Target, a DUF6958 family protein from Fodinicola: MRHPAEPEDLDGAVQCLHPDPAKSAPMLDRRLYDLTRAAILDAVPTNGSGLLTASLRTEVARRVPAQAYATVSVGWCTTLVRLDLQARGLLLRVPTEGMPRLLRRPRPRR

Starting minibinder: MEYTFKTHKSAMELIDELAADPNLDFDIFKVIRVGNKITVLASATDPDGKEHFYEIRYNPDVKEDIERQ

This is the structural model for those sequences.
């Protein structure tokens, strides 16, 4: 586990991470990051077959008031925070018989 | 695929559609900012495993005047 589970606060923003170390992600407003992160972690199960990755945007929209996404899209925020949480080890991509699914990763022992 | 949008709104609408498509595995893997120009590099992988690459360019300071043309 090379990345902390909690993001660093960089002057009211979060530098999102990407799970591929050769790739990168942009900064996201801290409030939007926090709201989106909480919704993702609430929506994604810890066991079973997992949540379809493409369904995550809909699940975030169900949990966060639409006015929070008036200036940026919910799809933008959901995608960036999903990738960030994968890089931090909090979400796992689980390939299945079709499109990939997500599970919340159990907390690491150390 | 290369997309050039003149407005922030149009670029966000495409990204939202790609992120919500149940047949696509959507990835944003680089965002480049040079002055007032933003380029988003993304991919969408379909159920056959084929990757479709997107280069989405927009100026975040331009709202609606492009749609009149």

All structures and binding outcomes described here were computed, and none was measured.

## Variant 1: I15→N/D16→E

Both edits fell in the binder's first helix. I15 had rested against target W76, while D16 had formed a salt bridge with target R57 and a hydrogen bond to the backbone of G75. The variant scored far below the starting design, which remained the current lead. It could not be placed reliably on the target. Asparagine is probably a poor partner for the tryptophan ring, and the longer glutamate may have fitted less well despite keeping the charge.

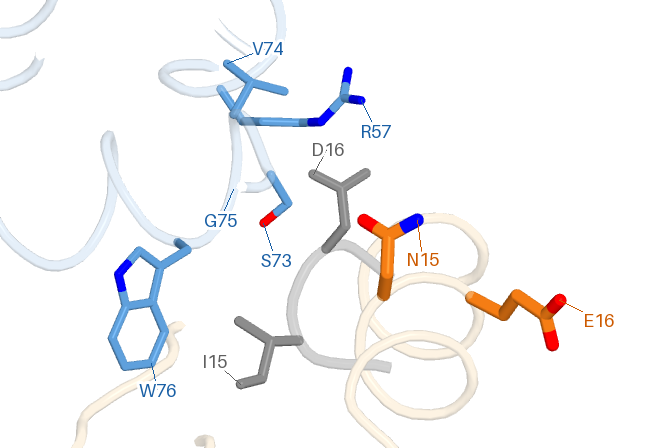
I15→N/D16→E laid onto the earlier pose, with old side chains gray, new ones orange and target R57, S73, V74, G75 and W76 blue. Each close-up shows one of several predicted models, with close polar atoms joined by dashes; the description keeps to bonds found in a majority of the models.

## Variant 2: D16→L/N23→Q/L24→V/F26→M

Binder D16 had paired with target R57, and loop residues N23 and L24 had grazed target M99. F26, on the binder's second strand, had leaned on target T79 and hydrogen-bonded through its backbone to R82. The result was a large predicted loss, with no dependable binding geometry. Leucine cannot supply the aspartate's salt bridge, a plausible cause, although the other edits may have contributed.

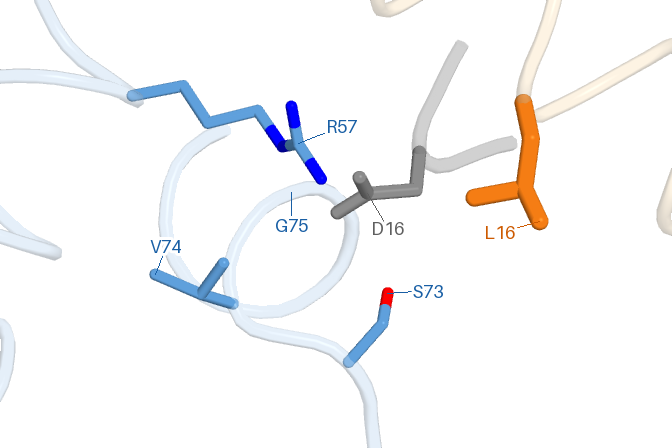
D16→L beside target R57, S73, V74 and G75.

## Variant 3: D16→L/N23→V

Leucine again replaced binder D16, the partner of target R57 and G75, and valine replaced N23, which had brushed target M99. By the model, this variant was much less likely to bind than the current lead. Its position on the target was uncertain. Binder F26 was intact this time, which strengthened the suspicion that the aspartate's polar contacts mattered.

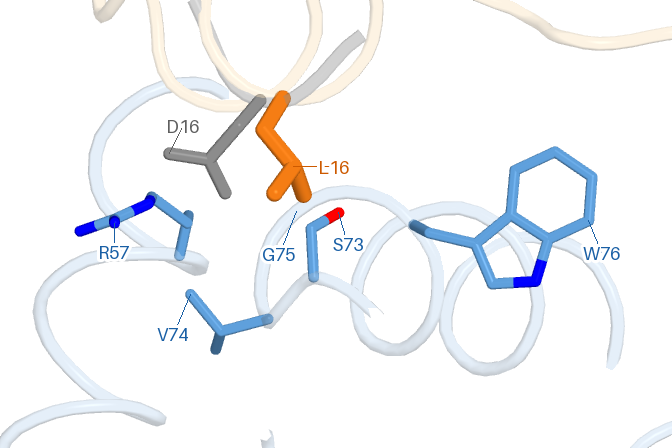
D16→L laid onto the earlier pose, near target R57, G75 and W76.

## Variant 4: M12→D/A19→V/I28→M/V31→Q

In the binder's helix, M12 had contacted target S73 and W76, and A19 had sat against target G75. On the second strand, I28 had covered target W76, T79 and L80, and V31 had met target P26 and W76. The variant underperformed the current lead by a wide margin in silico.

Binder D12 hydrogen-bonded to target S73 but left W76, and V19 made only glancing contacts. Binder M28 kept the isoleucine's partners, while Q31 gave up target W76 and bonded to the backbone of target M27. New contacts, including some elsewhere, apparently did not make up for removing two nonpolar side chains from the tryptophan.

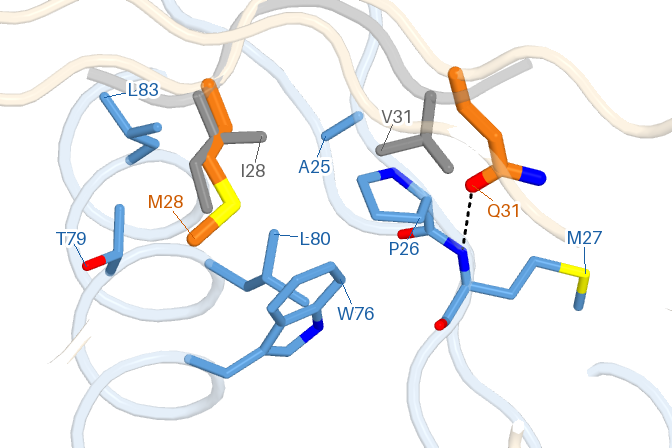
I28→M/V31→Q among target P26, M27, W76, T79 and L80.

## Variant 5: A19→Q/F26→I

Binder A19 had lain against target G75, and F26 against target T79. Together these edits were expected to reduce affinity sharply. Binder Q19 reached target R57 and hydrogen-bonded to T79, while I26 kept the backbone bond to target R82 but lost the packing against T79. A small residue probably suits the close approach to glycine, and isoleucine's branching near the backbone may fit poorly at position 26.

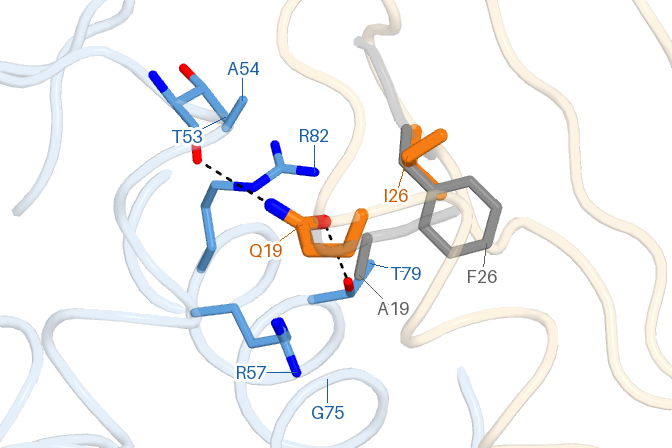
A19→Q/F26→I with target R57, G75, T79 and R82.

## Variant 6: D27→S/V31→F

On the binder's second strand, D27 had made a hydrogen bond to target H18 and a salt bridge with K23. Binder V31 had touched target P26 and W76. The variant scored below the current lead, though less severely than the earlier ones. Binder S27 kept the bond to target H18, and F31 kept both of the valine's partners. The missing salt bridge was the likeliest cost, but the bulkier ring could also have played a part.

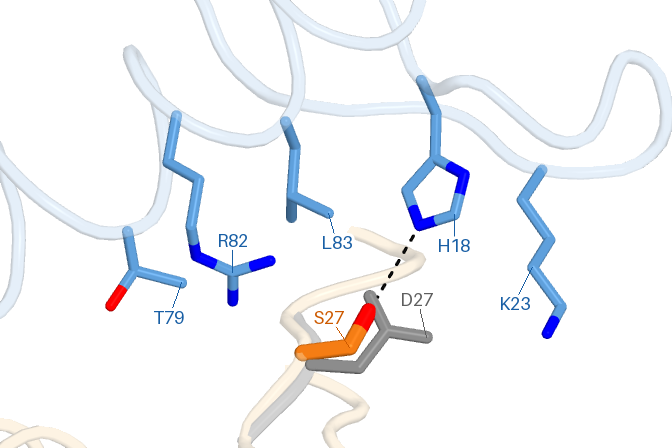
D27→S near target H18, K23 and L83.

## Variant 7: A19→L/D21→E/P22→R/F29→W

Binder A19 had contacted target G75, and loop residues D21 and P22 had skimmed the surface around target A54. Binder F29 had lain along target K23 and paired backbone to backbone with S24. A large predicted loss followed. Binder L19 and W29 preserved the old contacts, and only the faint loop contacts disappeared, so the contacts did not explain the size of the drop.

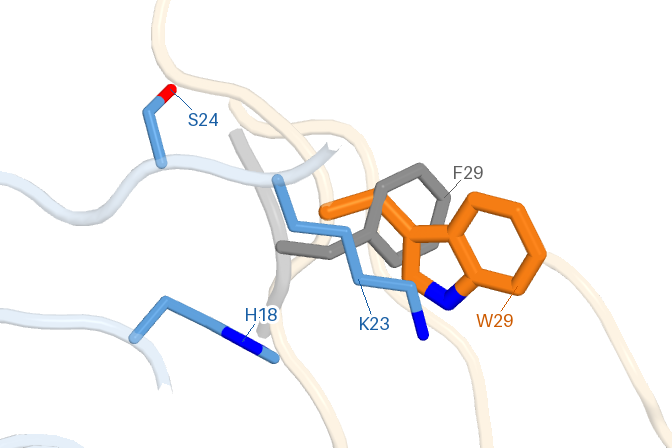
F29→W beside target H18, K23 and S24.

## Variant 8: M12→F/D27→H

Ring-bearing residues replaced binder M12, which had touched target S73 and W76, and D27, which had engaged target H18 and K23. Binding became far less likely, according to the model, and no trustworthy complex emerged. Histidine lacks the negative charge that complements lysine, and a rigid phenylalanine may not settle where a flexible methionine did.

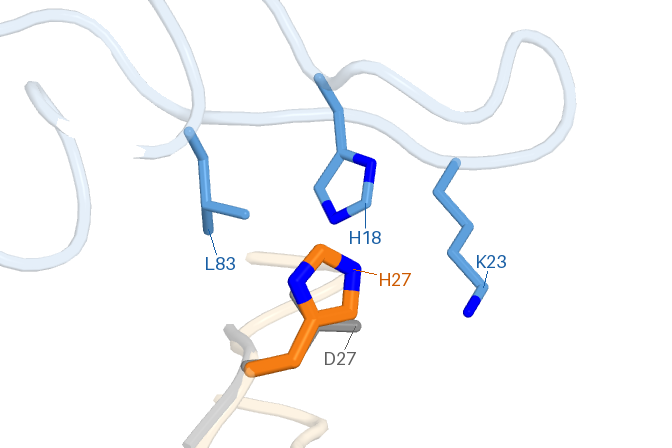
D27→H laid onto the earlier pose, with target H18, K23 and L83.

## Variant 9: I15→W/F26→T/I28→L/K30→S

Binder I15, F26 and I28 had between them covered W76, T79 and L80 on a target helix. Binder K30 had only grazed target S24. This variant fell far below the current lead in silico.

Binder W15 contacted target W76 and T79, T26 added a hydrogen bond to target R82 but left T79, and L28 extended to target L83. The backbone pairing between binder F29 and target S24 vanished, and binder V31 bonded to that serine instead. The changed side chains may have nudged the strand out of its favored position.

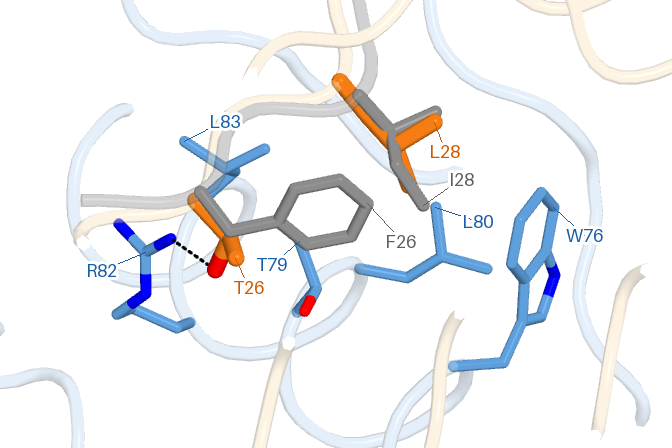
F26→T/I28→L against target W76, T79, L80, R82 and L83.

## Variant 10: P22→S/D27→L

Binder P22 had lightly touched target L52, A54 and M99 from its loop, and D27 had held target H18 and K23. Predicted affinity dropped steeply, and the model found no convincing placement. Leucine can make neither of the aspartate's polar interactions, and removing proline may also have loosened the loop leading into the strand.

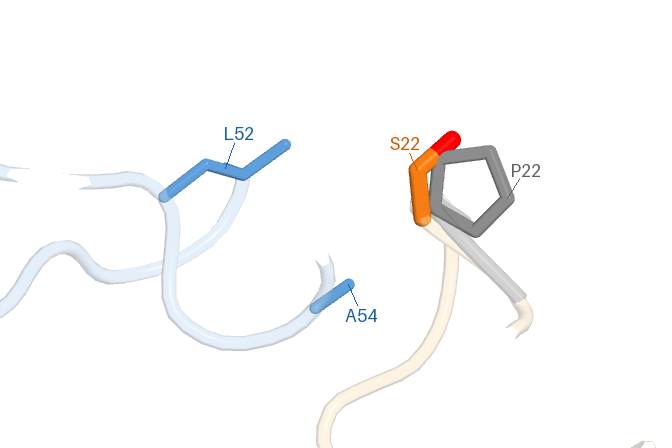
P22→S laid onto the earlier pose, near target L52 and A54.

## Variant 11: F26→L/S43→A

Binder F26 had rested on target T79, with its backbone bonded to R82. S43, in the binder's third strand, had made no consistent target contact. The variant outperformed the starting design in silico and became the current lead, carrying both edits forward.

Binder L26 kept both contacts, and A43 stayed off the target. Binder M12 exchanged its packing against target S73 for a backbone hydrogen bond, and I28 lost its backbone bond to target H18. These shifts did not clearly explain the gain. Leucine may fit beside the threonine more comfortably, or alanine may help the binder's own fold.

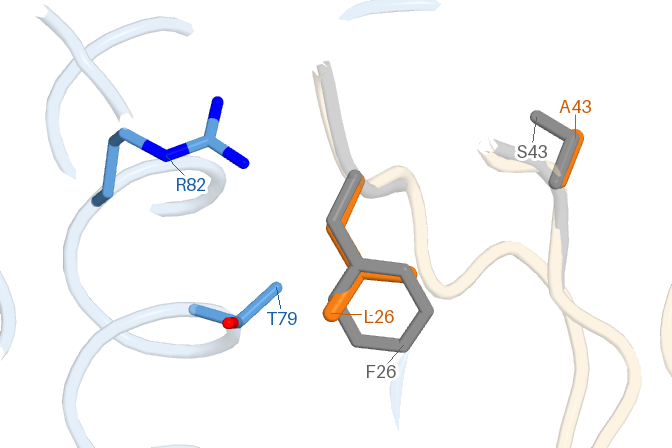
F26→L/S43→A with target T79 and R82.

## Variant 12: M12→K/L24→A/I28→L/V40→I

In the new current lead, binder M12, I28 and V40 all touched target W76, from the helix, second strand and third strand respectively. Binder L24 brushed target A54 and M99. Editing these positions brought a large predicted loss and left the binding geometry unresolved. Lysine would put a charge beside a nonpolar cluster, and even the conservative swaps may have disturbed the fit around the ring.

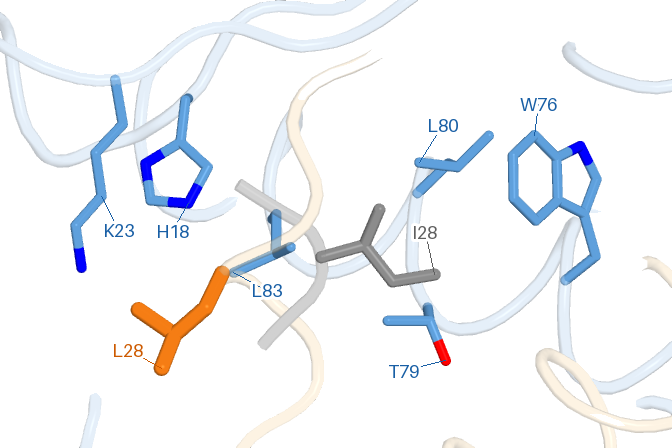
I28→L laid onto the earlier pose, among target H18, W76, T79, L80 and L83.

## Variant 13: L26→F/D27→E/D46→E/P47→E

Binder L26, against target T79, reverted to phenylalanine. Glutamate replaced binder D27, the partner of target H18 and K23, as well as D46 and P47, which had met target M99 faintly and more fully, respectively. The variant scored far below the current lead and had no reliable placement. Phenylalanine had been compatible with the starting interface, so the glutamates were the stronger suspects, perhaps through excess length at 27 or a charge facing the methionine.

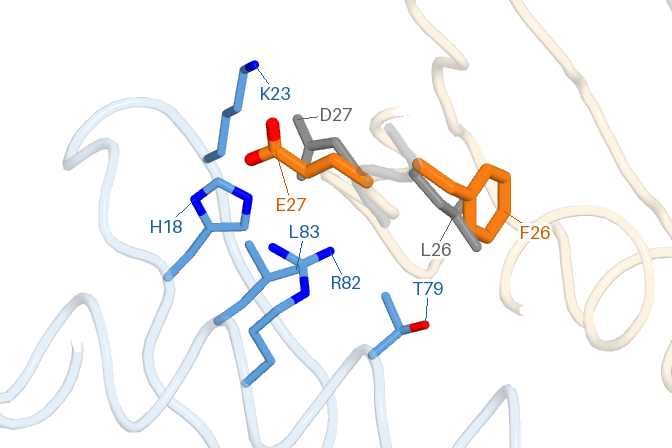
L26→F/D27→E laid onto the earlier pose, with target H18, K23, T79 and R82.

## Variant 14: M12→L/A19→G/L26→I/V31→H

Binder M12 had touched target V72 and W76, while A19, L26 and V31 had met target G75, T79 and P26, respectively. The edits were expected to reduce affinity greatly. No credible arrangement of the complex was found. Glycine removes alanine's methyl group and tends to destabilize helices, and isoleucine at 26 had accompanied a loss before, but neither could be singled out.

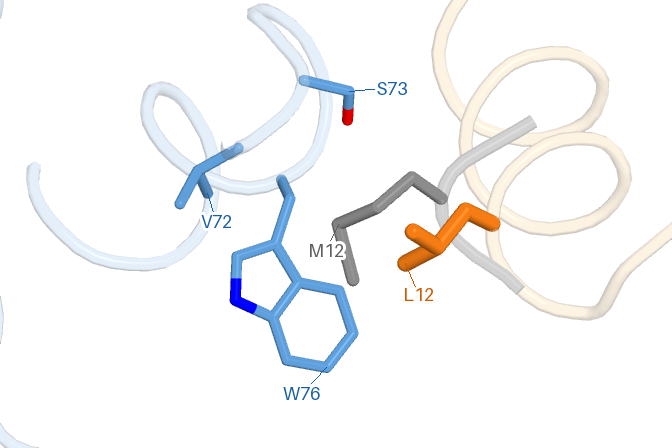
M12→L beside target V72, S73 and W76.

## Variant 15: L26→A/F29→L/D46→N/P47→H

Binder L26 had leaned on target T79, F29 on target K23, and P47 on target M99, which binder D46 also grazed. By the model, the variant was much less likely to bind, and its orientation remained uncertain. The smaller side chains at 26 and 29 probably removed useful nonpolar surface from the strand, while replacing proline may have reshaped the loop.

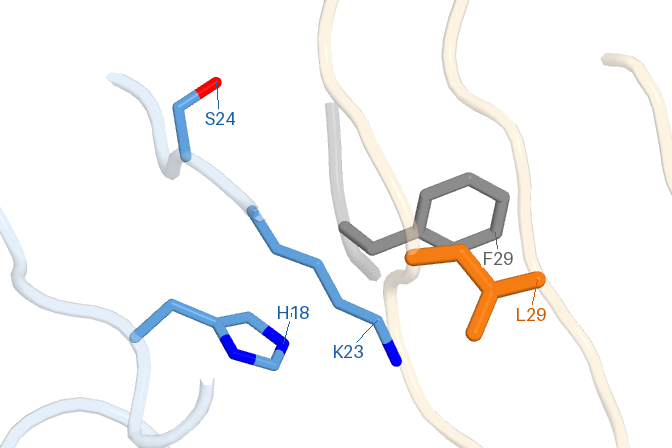
F29→L near target H18, K23 and S24.

## Variant 16: K6→R/H8→F/D48→K/E67→R

H8, early in the binder's helix, had hydrogen-bonded to the backbone of target T71. Binder K6 and D48, in loops, and E67, in the last strand, had no lasting target contacts. The outcome was a large predicted gain, and the variant became the current lead with all four edits retained.

Binder F8 lay against target V72, and the other new residues stayed clear of the target. Covering a valine with an aromatic ring may be worth more than a peripheral hydrogen bond that competes with water. However, the binder also became more positively charged, and no variant separated these effects.

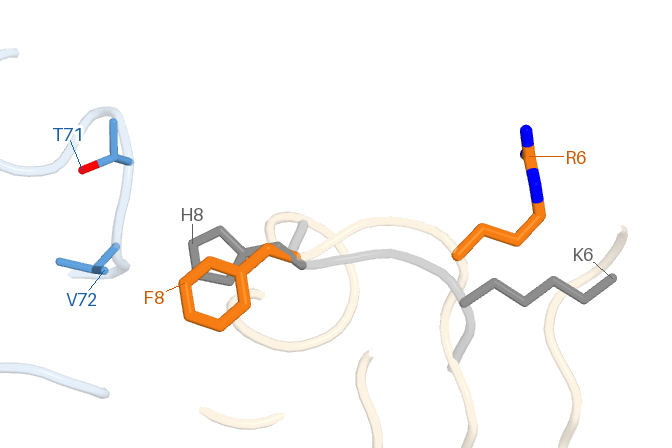
H8→F/K6→R with target T71 and V72.

## Variant 17: K9→E/A19→Q

Both edits were in the binder's helix, where K9 had skimmed target A70 and A19 had sat against target G75. The variant heavily underperformed the current lead in silico. The binder adopted a different pose, with E9 off the target and Q19 contacting target T53 and bonding through its backbone to R82. Together with variant 5, this suggested that glutamine is too large for the alanine's site, although the charge reversal may also have mattered.

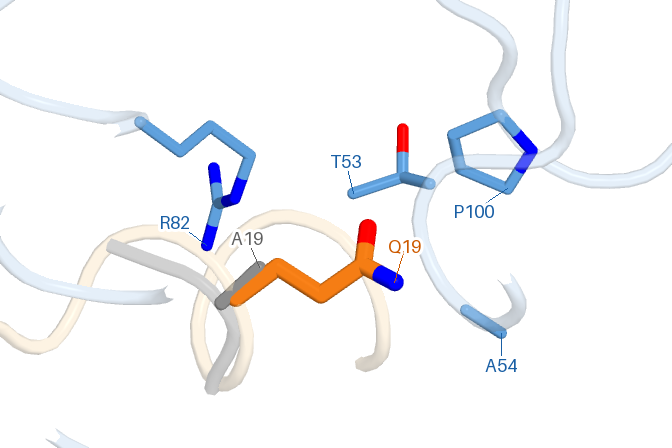
A19→Q with the old binder laid onto the new pose, near target T53, A54, R82 and P100.

## Variant 18: P22→F/L26→N/K30→T/R33→F

Binder L26 had contacted target T79 and R82. Binder P22 had brushed target A54 and M99, K30 had grazed target S24, and R33 had no regular partner on the target. The variant scored far below the current lead and could not be positioned with confidence. Polar asparagine probably substituted poorly for leucine, and the loop may have missed proline's rigidity.

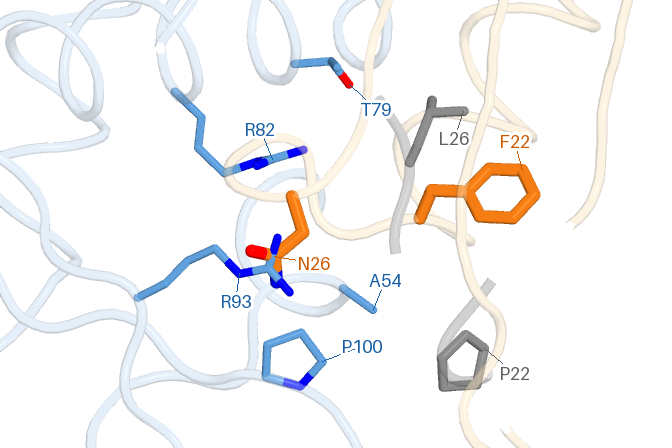
L26→N/P22→F laid onto the earlier pose, with target A54, T79, R82, R93 and P100.

## The resulting design

Variant 16 was the best overall, scoring far above the start with a confidently predicted interface. It carried K6→R/H8→F/F26→L/S43→A/D48→K/E67→R.

Final sequence: MEYTFRTFKSAMELIDELAADPNLDLDIFKVIRVGNKITVLAAATDPKGKEHFYEIRYNPDVKEDIRRQ

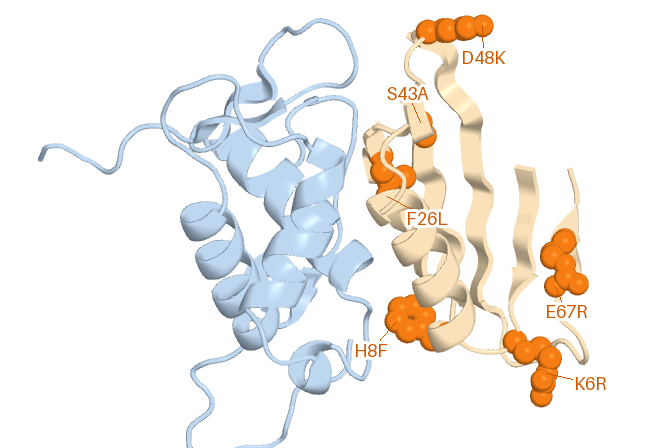
The whole final complex, with the target pale blue, the binder pale orange and side chains that differ from the start as orange spheres.

## What this target wants from a binder

The predictions favored a nonpolar cluster around target W76, built from binder M12, I15, I28, V31 and V40. Beside it, they favored phenylalanine at binder position 8 against target V72, a small alanine at 19 against target G75, and leucine at 26 against target T79. Binder F29 covered target K23 and paired with the backbone of S24, while binder P47 met target M99.

Short acidic side chains suited the surrounding positive charges: binder D16 paired with target R57, D27 with target K23, and D25, which was never edited, with target R93. Every variant that replaced D16 or D27 was a predicted loss, even with glutamate.

Since edits always came in groups, preferences at single positions remain inferences. With that limit, the predictions favored keeping these aspartates and the strand pairing, and avoiding polar residues around target W76, bulk at binder position 19, and small, polar or β-branched residues at 26.